The target is a beta-lactamase hydrolase-like protein phosphatase-like domain-containing protein.

Target sequence: MNVKRQITATIAIGDQPGETDLQRLKDDGYVGIVNLRNDGEPEQPLSTTAEGEKVRALGLGYLHNGVGGGPLTAQGVESVCEFIDQHTGSGKVLVHCRKGPRAAALVLLHQAKALGWKADEVVAKARGIGLEVEGGLRLLVENYLSEHPTAP

Starting binder sequence: QQQTAAEEAAEDAADELFAKYFFLYLRVFLRRAERGKASDSEKDFIEDQADEFLWRLKRRRERRRRRRRRQ

Predicted starting complex, target first:
Amino acid sequence: MNVKRQITATIAIGDQPGETDLQRLKDDGYVGIVNLRNDGEPEQPLSTTAEGEKVRALGLGYLHNGVGGGPLTAQGVESVCEFIDQHTGSGKVLVHCRKGPRAAALVLLHQAKALGWKADEVVAKARGIGLEVEGGLRLLVENYLSEHPTAP
Amino acid sequence: QQQTAAEEAAEDAADELFAKYFFLYLRVFLRRAERGKASDSEKDFIEDQADEFLWRLKRRRERRRRRRRRQ
Repeated sequence: MNVKRQITATIAIGDQPGETDLQRLKDDGYVGIVNLRNDGEPEQPLSTTAEGEKVRALGLGYLHNGVGGGPLTAQGVESVCEFIDQHTGSGKVLVHCRKGPRAAALVLLHQAKALGWKADEVVAKARGIGLEVEGGLRLLVENYLSEHPTAP
Repeated sequence: QQQTAAEEAAEDAADELFAKYFFLYLRVFLRRAERGKASDSEKDFIEDQADEFLWRLKRRRERRRRRRRRQ
């Protein structure tokens, strides 16, 4: 199962889809896929390039933006947010990593930018949209918002 | 094509930065787990980070072997 949670009507997070899952995503109304994995991670059904080729062959949008343990960059976060905004007018977007937590962080940041959430409230706001963001994941998100404050 | 020395140095620096944050996240996780406060989401995050760390170690060993062959 590659969708773990619908965050909004048009934005979902999950683990990495396999080749046969991509057709099901299209049939379910997905129009865009964001891949946050780096090549060589364990249990990787498709490389980042191979996933992109297959996603685009189905007529879906594709963005690869590998996320590791280091700090998130403004360029990376903005690219993901722009991709989401460009596609959610047409259908659903899946943001995925290996198990979900990296995807949760990026979608949470998308929501924080859209809704003006600050670093000191983001954990409480995340609970309101069904995301538990604690420990290292909390640090990742809070540090980003402290360095890149949202506009009201 | 083979990587340049500058590209290899940049990859080494990126691996060092990743390791710095991985051990920070691991310490936070272990402290919270010891207190019974670590969530399933935190466990999944740290497992992903650990797997990424091991993958970066494998790549760094491969870069070191390539460098030795060139010398």

Every structure and every effect on binding described here is computed by prediction, and none is measured.

## Step 1: Leu17

The first substitution puts alanine in place of Leu17, which sits in the binder's first helix and rests against Pro71 in a target loop. The change is predicted to be neutral. Ala17 keeps no consistent contact with the target, so the leucine's contact probably contributes little. The starting design remains the parent, the best design so far and the basis for the next step.

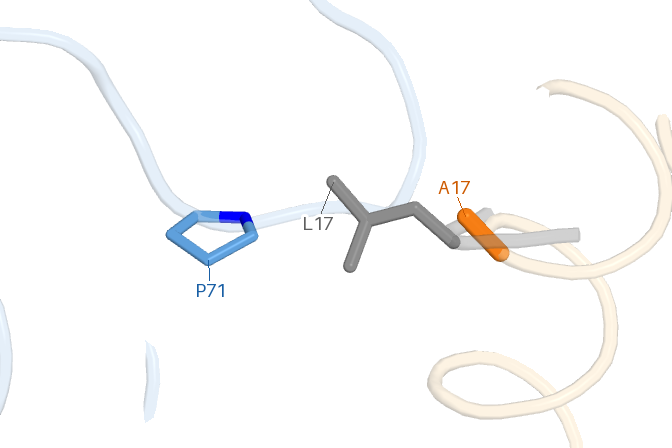
Alanine in place of Leu17 near the target's Pro71, with the old side chain gray, the new one orange and target residues blue. Each close-up shows one of several predicted models, with close polar atoms joined by dashes; some don't hold up in repeat predictions, and the text doesn't count them.

## Step 2: Gln49

Gln49, in the binder's second helix, hydrogen-bonds to the backbone of the target's Gly69. With methionine in its place, the design comes out level with the parent in the prediction. Met49 lies against Gly69 without that bond, and the binder's Leu24 loses touch with the target's Leu139. The hydrogen bond appears dispensable, but the substitution offers no gain and is dropped.

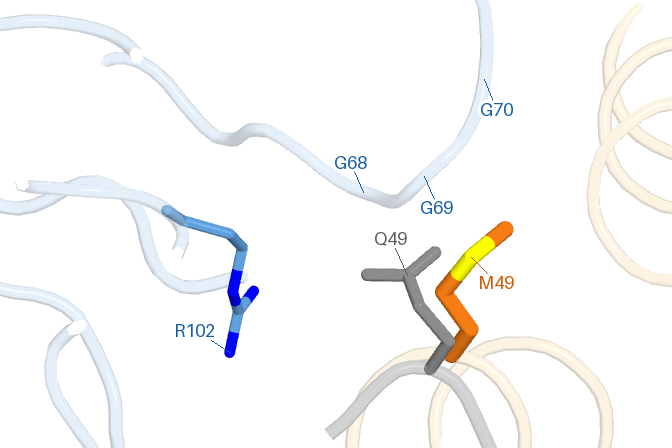
Methionine in place of Gln49, with the target's Gly68, Gly69, Gly70 and Arg102.

## Step 3: Asp48

Next comes tyrosine in place of Asp48, a second-helix residue that forms salt bridges with the target's Arg98 and Arg102 and touches Lys99. This is predicted to be harmless. Tyr48 lies against the target's Glu41, Gly68 and Arg102, while the binder's Tyr25, Asp44 and Gln49 each give up a contact. The ring's new packing may roughly repay the lost charge pairing. The parent keeps its aspartate.

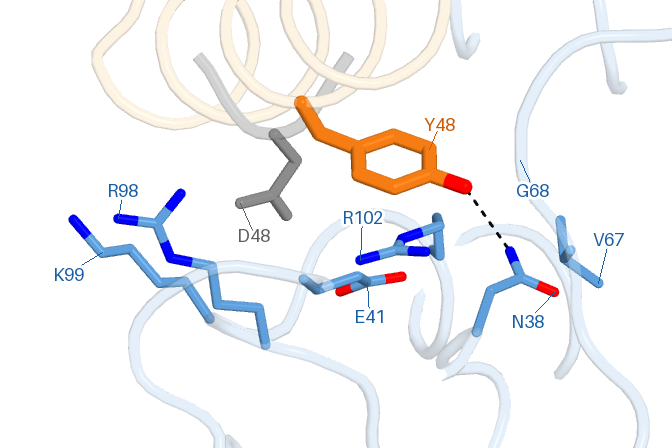
Tyrosine in place of Asp48, with target residues including Glu41, Gly68, Arg98, Lys99 and Arg102.

## Step 4: Gln49

Asparagine in place of Gln49 shortens the side chain that hydrogen-bonds to the target's Gly69 backbone. The design is predicted to bind about as well as the parent, which stays. Asn49 only grazes Gly69, and elsewhere the binder's Asp48 lets go of the target's Arg98, as does Phe18 of the target's Gly68. Like methionine, asparagine suggests that the glutamine's bond matters little.

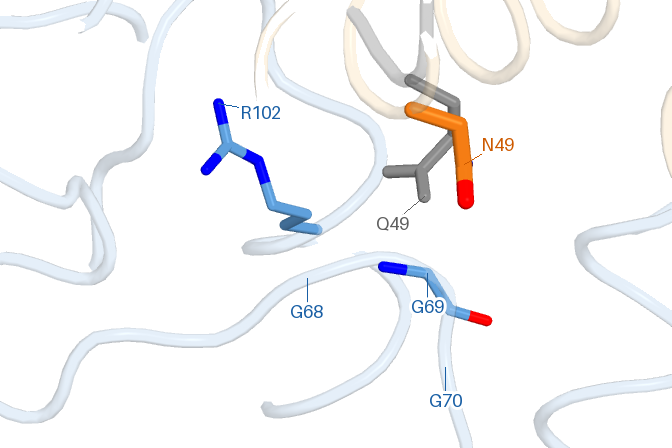
Asparagine in place of Gln49, beside the target's Gly68 to Gly70 and Arg102.

## Step 5: Phe18

Phe18, in the binder's first helix, lies across Gly68 and Gly69 of the target's glycine-rich loop. With alanine in its place, the design is predicted to bind better and becomes the parent.

Ala18 still touches Gly69, and the binder's Glu52 now reaches it too. The binder's Tyr25 loses its hold on that glycine, hydrogen bond included, and Asp48 stops resting against the target's Arg98. Glycines leave the backbone exposed to close approach, so removing a bulky ring may let the binder settle more comfortably there.

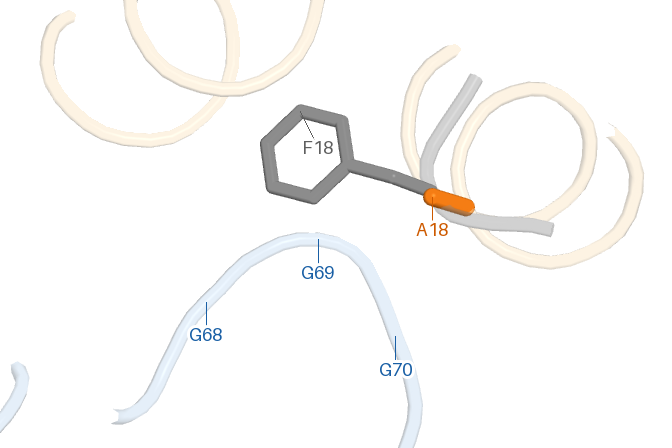
Alanine in place of Phe18, with the target's Gly68, Gly69 and Gly70.

## Step 6: Leu24

This step tries valine in place of Leu24, a first-helix residue touching Leu139 on a target helix. The prediction shows no real change, and the leucine stays. The shorter Val24 hardly reaches Leu139, and the binder's Glu52 and Trp55 each lose an interaction. The leucine pair seems to be a minor part of the interface.

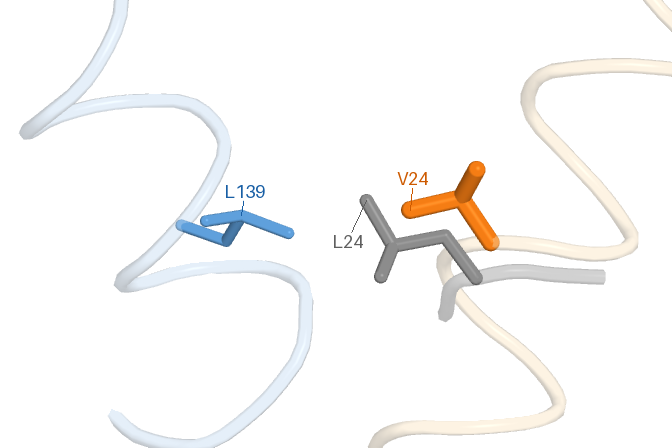
Valine in place of Leu24, opposite the target's Leu139.

## Step 7: Tyr21

Tyr21, also in the binder's first helix, covers the target's Gly70 and Pro71. Aspartate in its place is predicted to be deleterious and is discarded. Asp21 only brushes that loop, the binder's Leu17 comes away from Pro71, and its Asp44 leaves the target's Lys99 and Pro101. Aromatic rings stack well on proline and flat stretches of backbone, and a short, charged side chain probably cannot supply that cover.

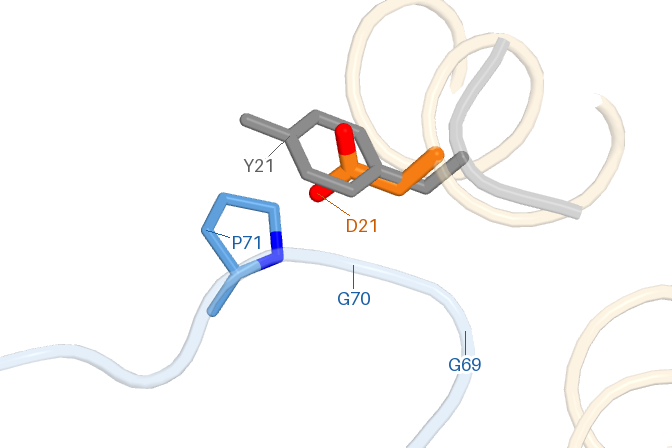
Aspartate in place of Tyr21, with the target's Gly69, Gly70 and Pro71.

## Step 8: Ser41

Here threonine goes in place of Ser41, near the start of the binder's second helix, where the serine makes only glancing contact with the target's Pro101, Glu132 and Leu137. The design comes out ahead in the prediction, so Thr41 joins Ala18 in the parent.

Thr41 sits against Pro101, and the binder's Asp48 forms a salt bridge with the target's Arg98. The binder's Glu42 moves away from the like-charged Glu134 of the target, though Arg32 loses its bridge to that glutamate and Glu52 its hydrogen bond to the target's Asn38. The added methyl group may fill a small gap, but so many shifts leave the cause uncertain.

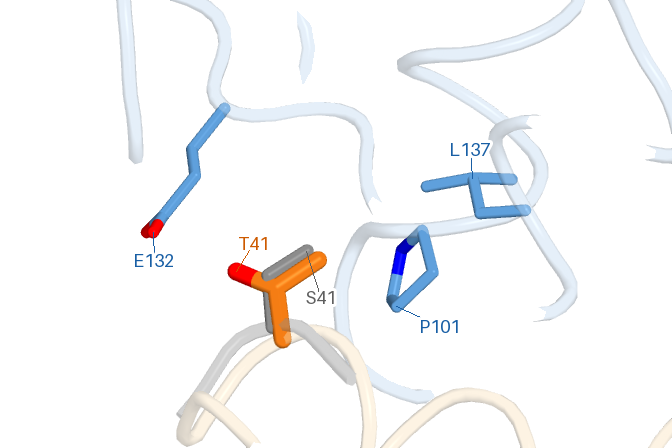
Threonine in place of Ser41, with the target's Pro101, Glu132 and Leu137.

## Step 9: Phe45

Phe45 extends from the binder's second helix into a nonpolar patch formed by the target's Pro101, Gly136, Leu137 and Leu140. With isoleucine in its place, the design is predicted to bind far worse and is set aside. No reliable bound arrangement emerges, so there are no new contacts to inspect. Isoleucine is also hydrophobic, which suggests that the patch needs the reach and flat shape of the ring.

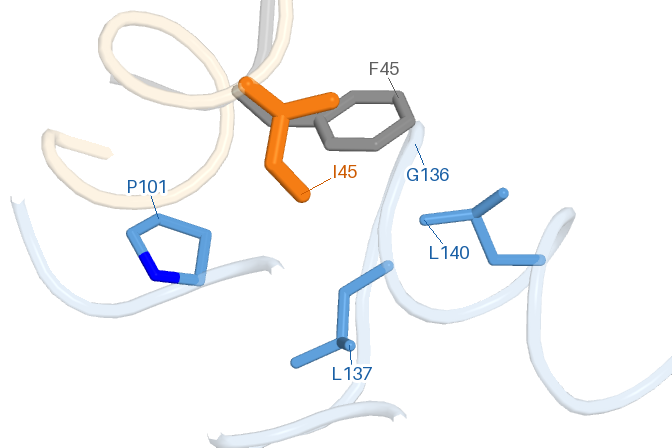
Isoleucine in place of Phe45, with the target's Pro101, Gly136, Leu137 and Leu140.

## Step 10: Glu42

Aspartate in place of Glu42 shortens a second-helix side chain that touches the target's Glu134. It is predicted to be neutral and is not kept. Asp42 holds its negative charge close to Glu134, while the binder's Arg32 bridges to that glutamate and touches the target's Gly135. Gains and penalties may cancel. The binder's Thr41 and Asp48 also lose the contacts gained in step 8, so those seem not to be essential.

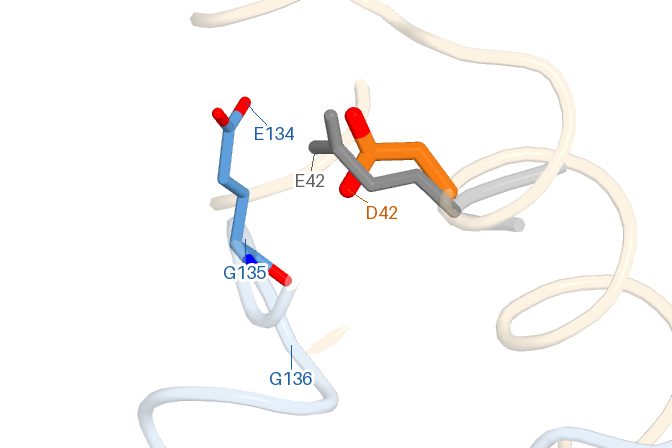
Aspartate in place of Glu42, with the target's Glu134, Gly135 and Gly136.

## Step 11: Glu47

Glu47, within the binder's second helix, forms a salt bridge with the target's Lys99. Proline in its place comes out far behind in the prediction, and the parent stands. The variant cannot be placed on the target with any certainty. Proline lacks the backbone hydrogen that a helix needs, so it probably distorts the helix carrying much of the interface. This step cannot tell us what the salt bridge alone is worth.

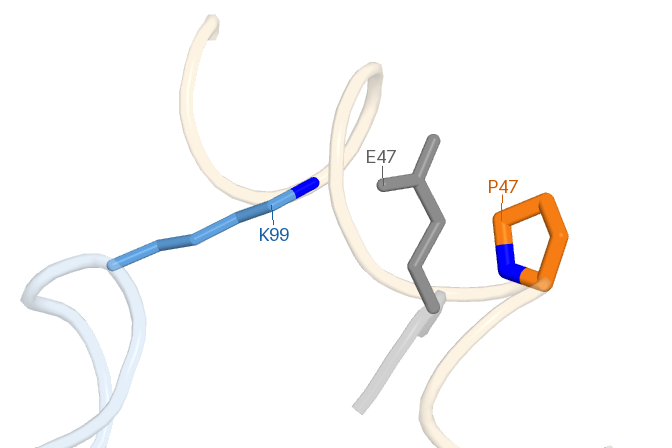
Proline in place of Glu47 near the target's Lys99, with the variant laid onto the parent's pose.

## Step 12: Arg32

Now methionine goes in place of Arg32, a first-helix residue that in this parent only skims the target's Glu134 and Gly135. The substitution is predicted to be harmful and is left out. Met32 makes fuller contact with both, while the binder's Thr41 leaves the target's Pro101 and Asp48 loses its bridge to Arg98. Those same losses are tolerated in step 10, so the contacts do not explain the result.

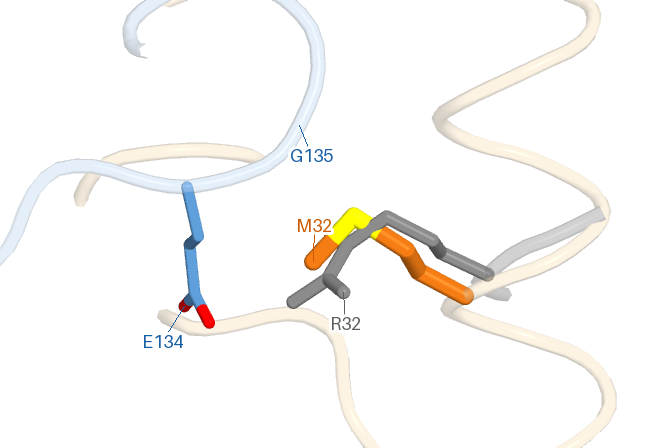
Methionine in place of Arg32, with the target's Glu134 and Gly135.

## Step 13: Ala18

With glutamine in place of the binder's Ala18, which touches the target's Gly69, the design is predicted to bind much like the parent. Gln18 keeps that contact and nothing else shifts. A longer, flexible side chain seems to fit, so the gain in step 5 probably owes more to removing the ring than to smallness itself. Alanine stays.

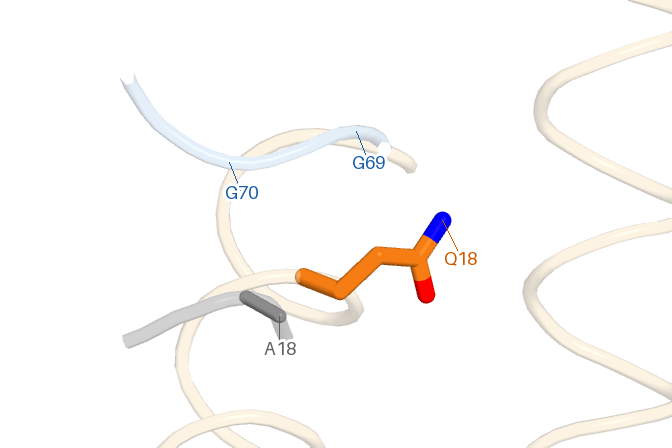
Glutamine in place of Ala18, with the target's Gly69 and Gly70.

## Step 14: Arg32

Leucine in place of Arg32 again replaces the side chain that lightly touches the target's Glu134 and Gly135. It is predicted to be harmless, and the parent is unchanged.

Leu32 rests against Glu134. The binder's Ser39 gains contact with the target's Glu132, including a backbone hydrogen bond, and Glu42 reaches the target's Val133. Thr41 and Asp48 suffer the same losses as with methionine. The added contacts may compensate, but loss of positive charge alone cannot account for step 12, since leucine is uncharged too.

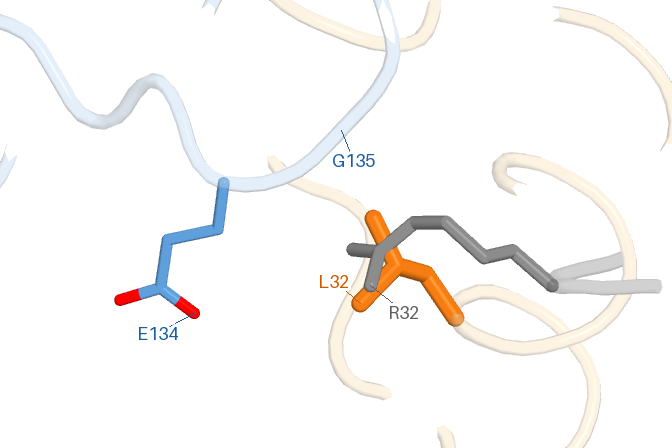
Leucine in place of Arg32, with the target's Glu134 and Gly135.

## Step 15: Glu52

Glu52, in the binder's second helix, touches the target's Gly68 and hydrogen-bonds to the backbone of Gly69. With leucine in its place, the design is predicted to bind far better and takes over as the parent.

Leu52 nestles among the target's Glu41, Gly68 and Arg102. The binder's Trp55 gains contact with the target's Asn38, and Arg32 bridges to Glu134 again, although Glu42 nears that like charge and Thr41 and Asp44 lose contacts. In the starting design, Glu52 lies close to the target's negatively charged Glu41. Leucine probably helps by filling this spot without a charge that is costly to bury beside another acid.

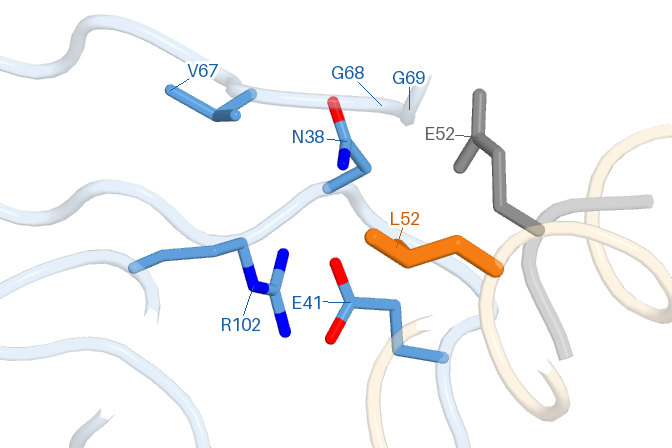
Leucine in place of Glu52, with target residues including Asn38, Glu41, Gly68, Gly69 and Arg102.

## Step 16: Leu17

Valine in place of Leu17 shortens the binder side chain resting on the target's Pro71. The design comes out even in the prediction, and leucine is retained. Val17 preserves the contact, whereas alanine loses it with the same outcome, so the position appears tolerant.

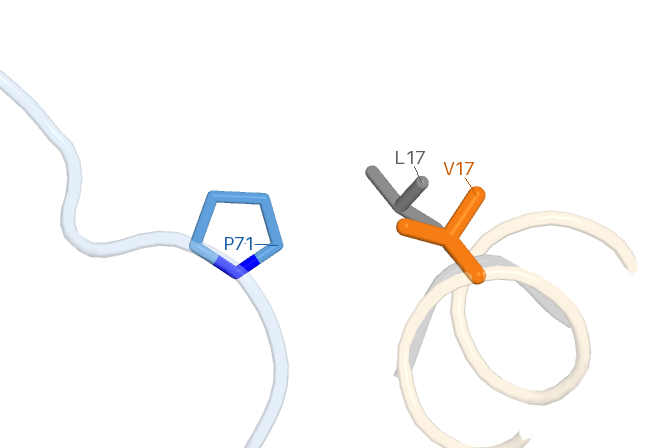
Valine in place of Leu17, beside the target's Pro71.

## What the target wants

The best design is the one from step 15, with alanine in place of Phe18, threonine in place of Ser41 and leucine in place of Glu52. It is predicted to bind far better than the starting design, with a confidently modelled interface.

Final binder sequence: QQQTAAEEAAEDAADELAAKYFFLYLRVFLRRAERGKASDTEKDFIEDQADLFLWRLKRRRERRRRRRRRQ

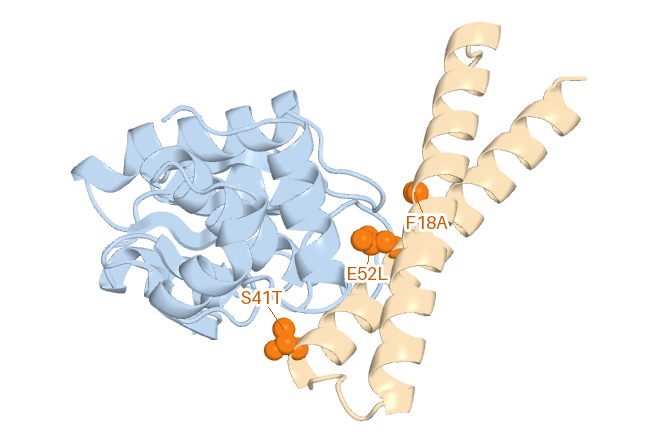
The whole final complex, with the target pale blue, the binder pale orange and the side chains that differ from the start as orange spheres.

The predictions favor a binder with well-fitted nonpolar contacts: an aromatic ring at position 45 on the target's Pro101, Gly136, Leu137 and Leu140, tyrosine at 21 over Gly70 and Pro71, and leucine at 52 among Glu41, Gly68 and Arg102. They prefer alanine or glutamine to phenylalanine at binder position 18, and threonine to serine at 41, although Thr41 has no steady target contact in the final model.

The binder's Glu47, Asp48 and Asp51 pair with the target's basic Arg98, Lys99 and Arg102, though position 48 also accepts tyrosine. The binder's Tyr25, Val28, Trp55 and Arg56 make contacts too, but their importance is untested. Positions 17, 24, 42 and 49 tolerate the substitutions tried.

The predictions argue most strongly against isoleucine at 45, proline within the second helix at 47 and keeping glutamate at 52. They also disfavor aspartate at 21 and methionine at 32.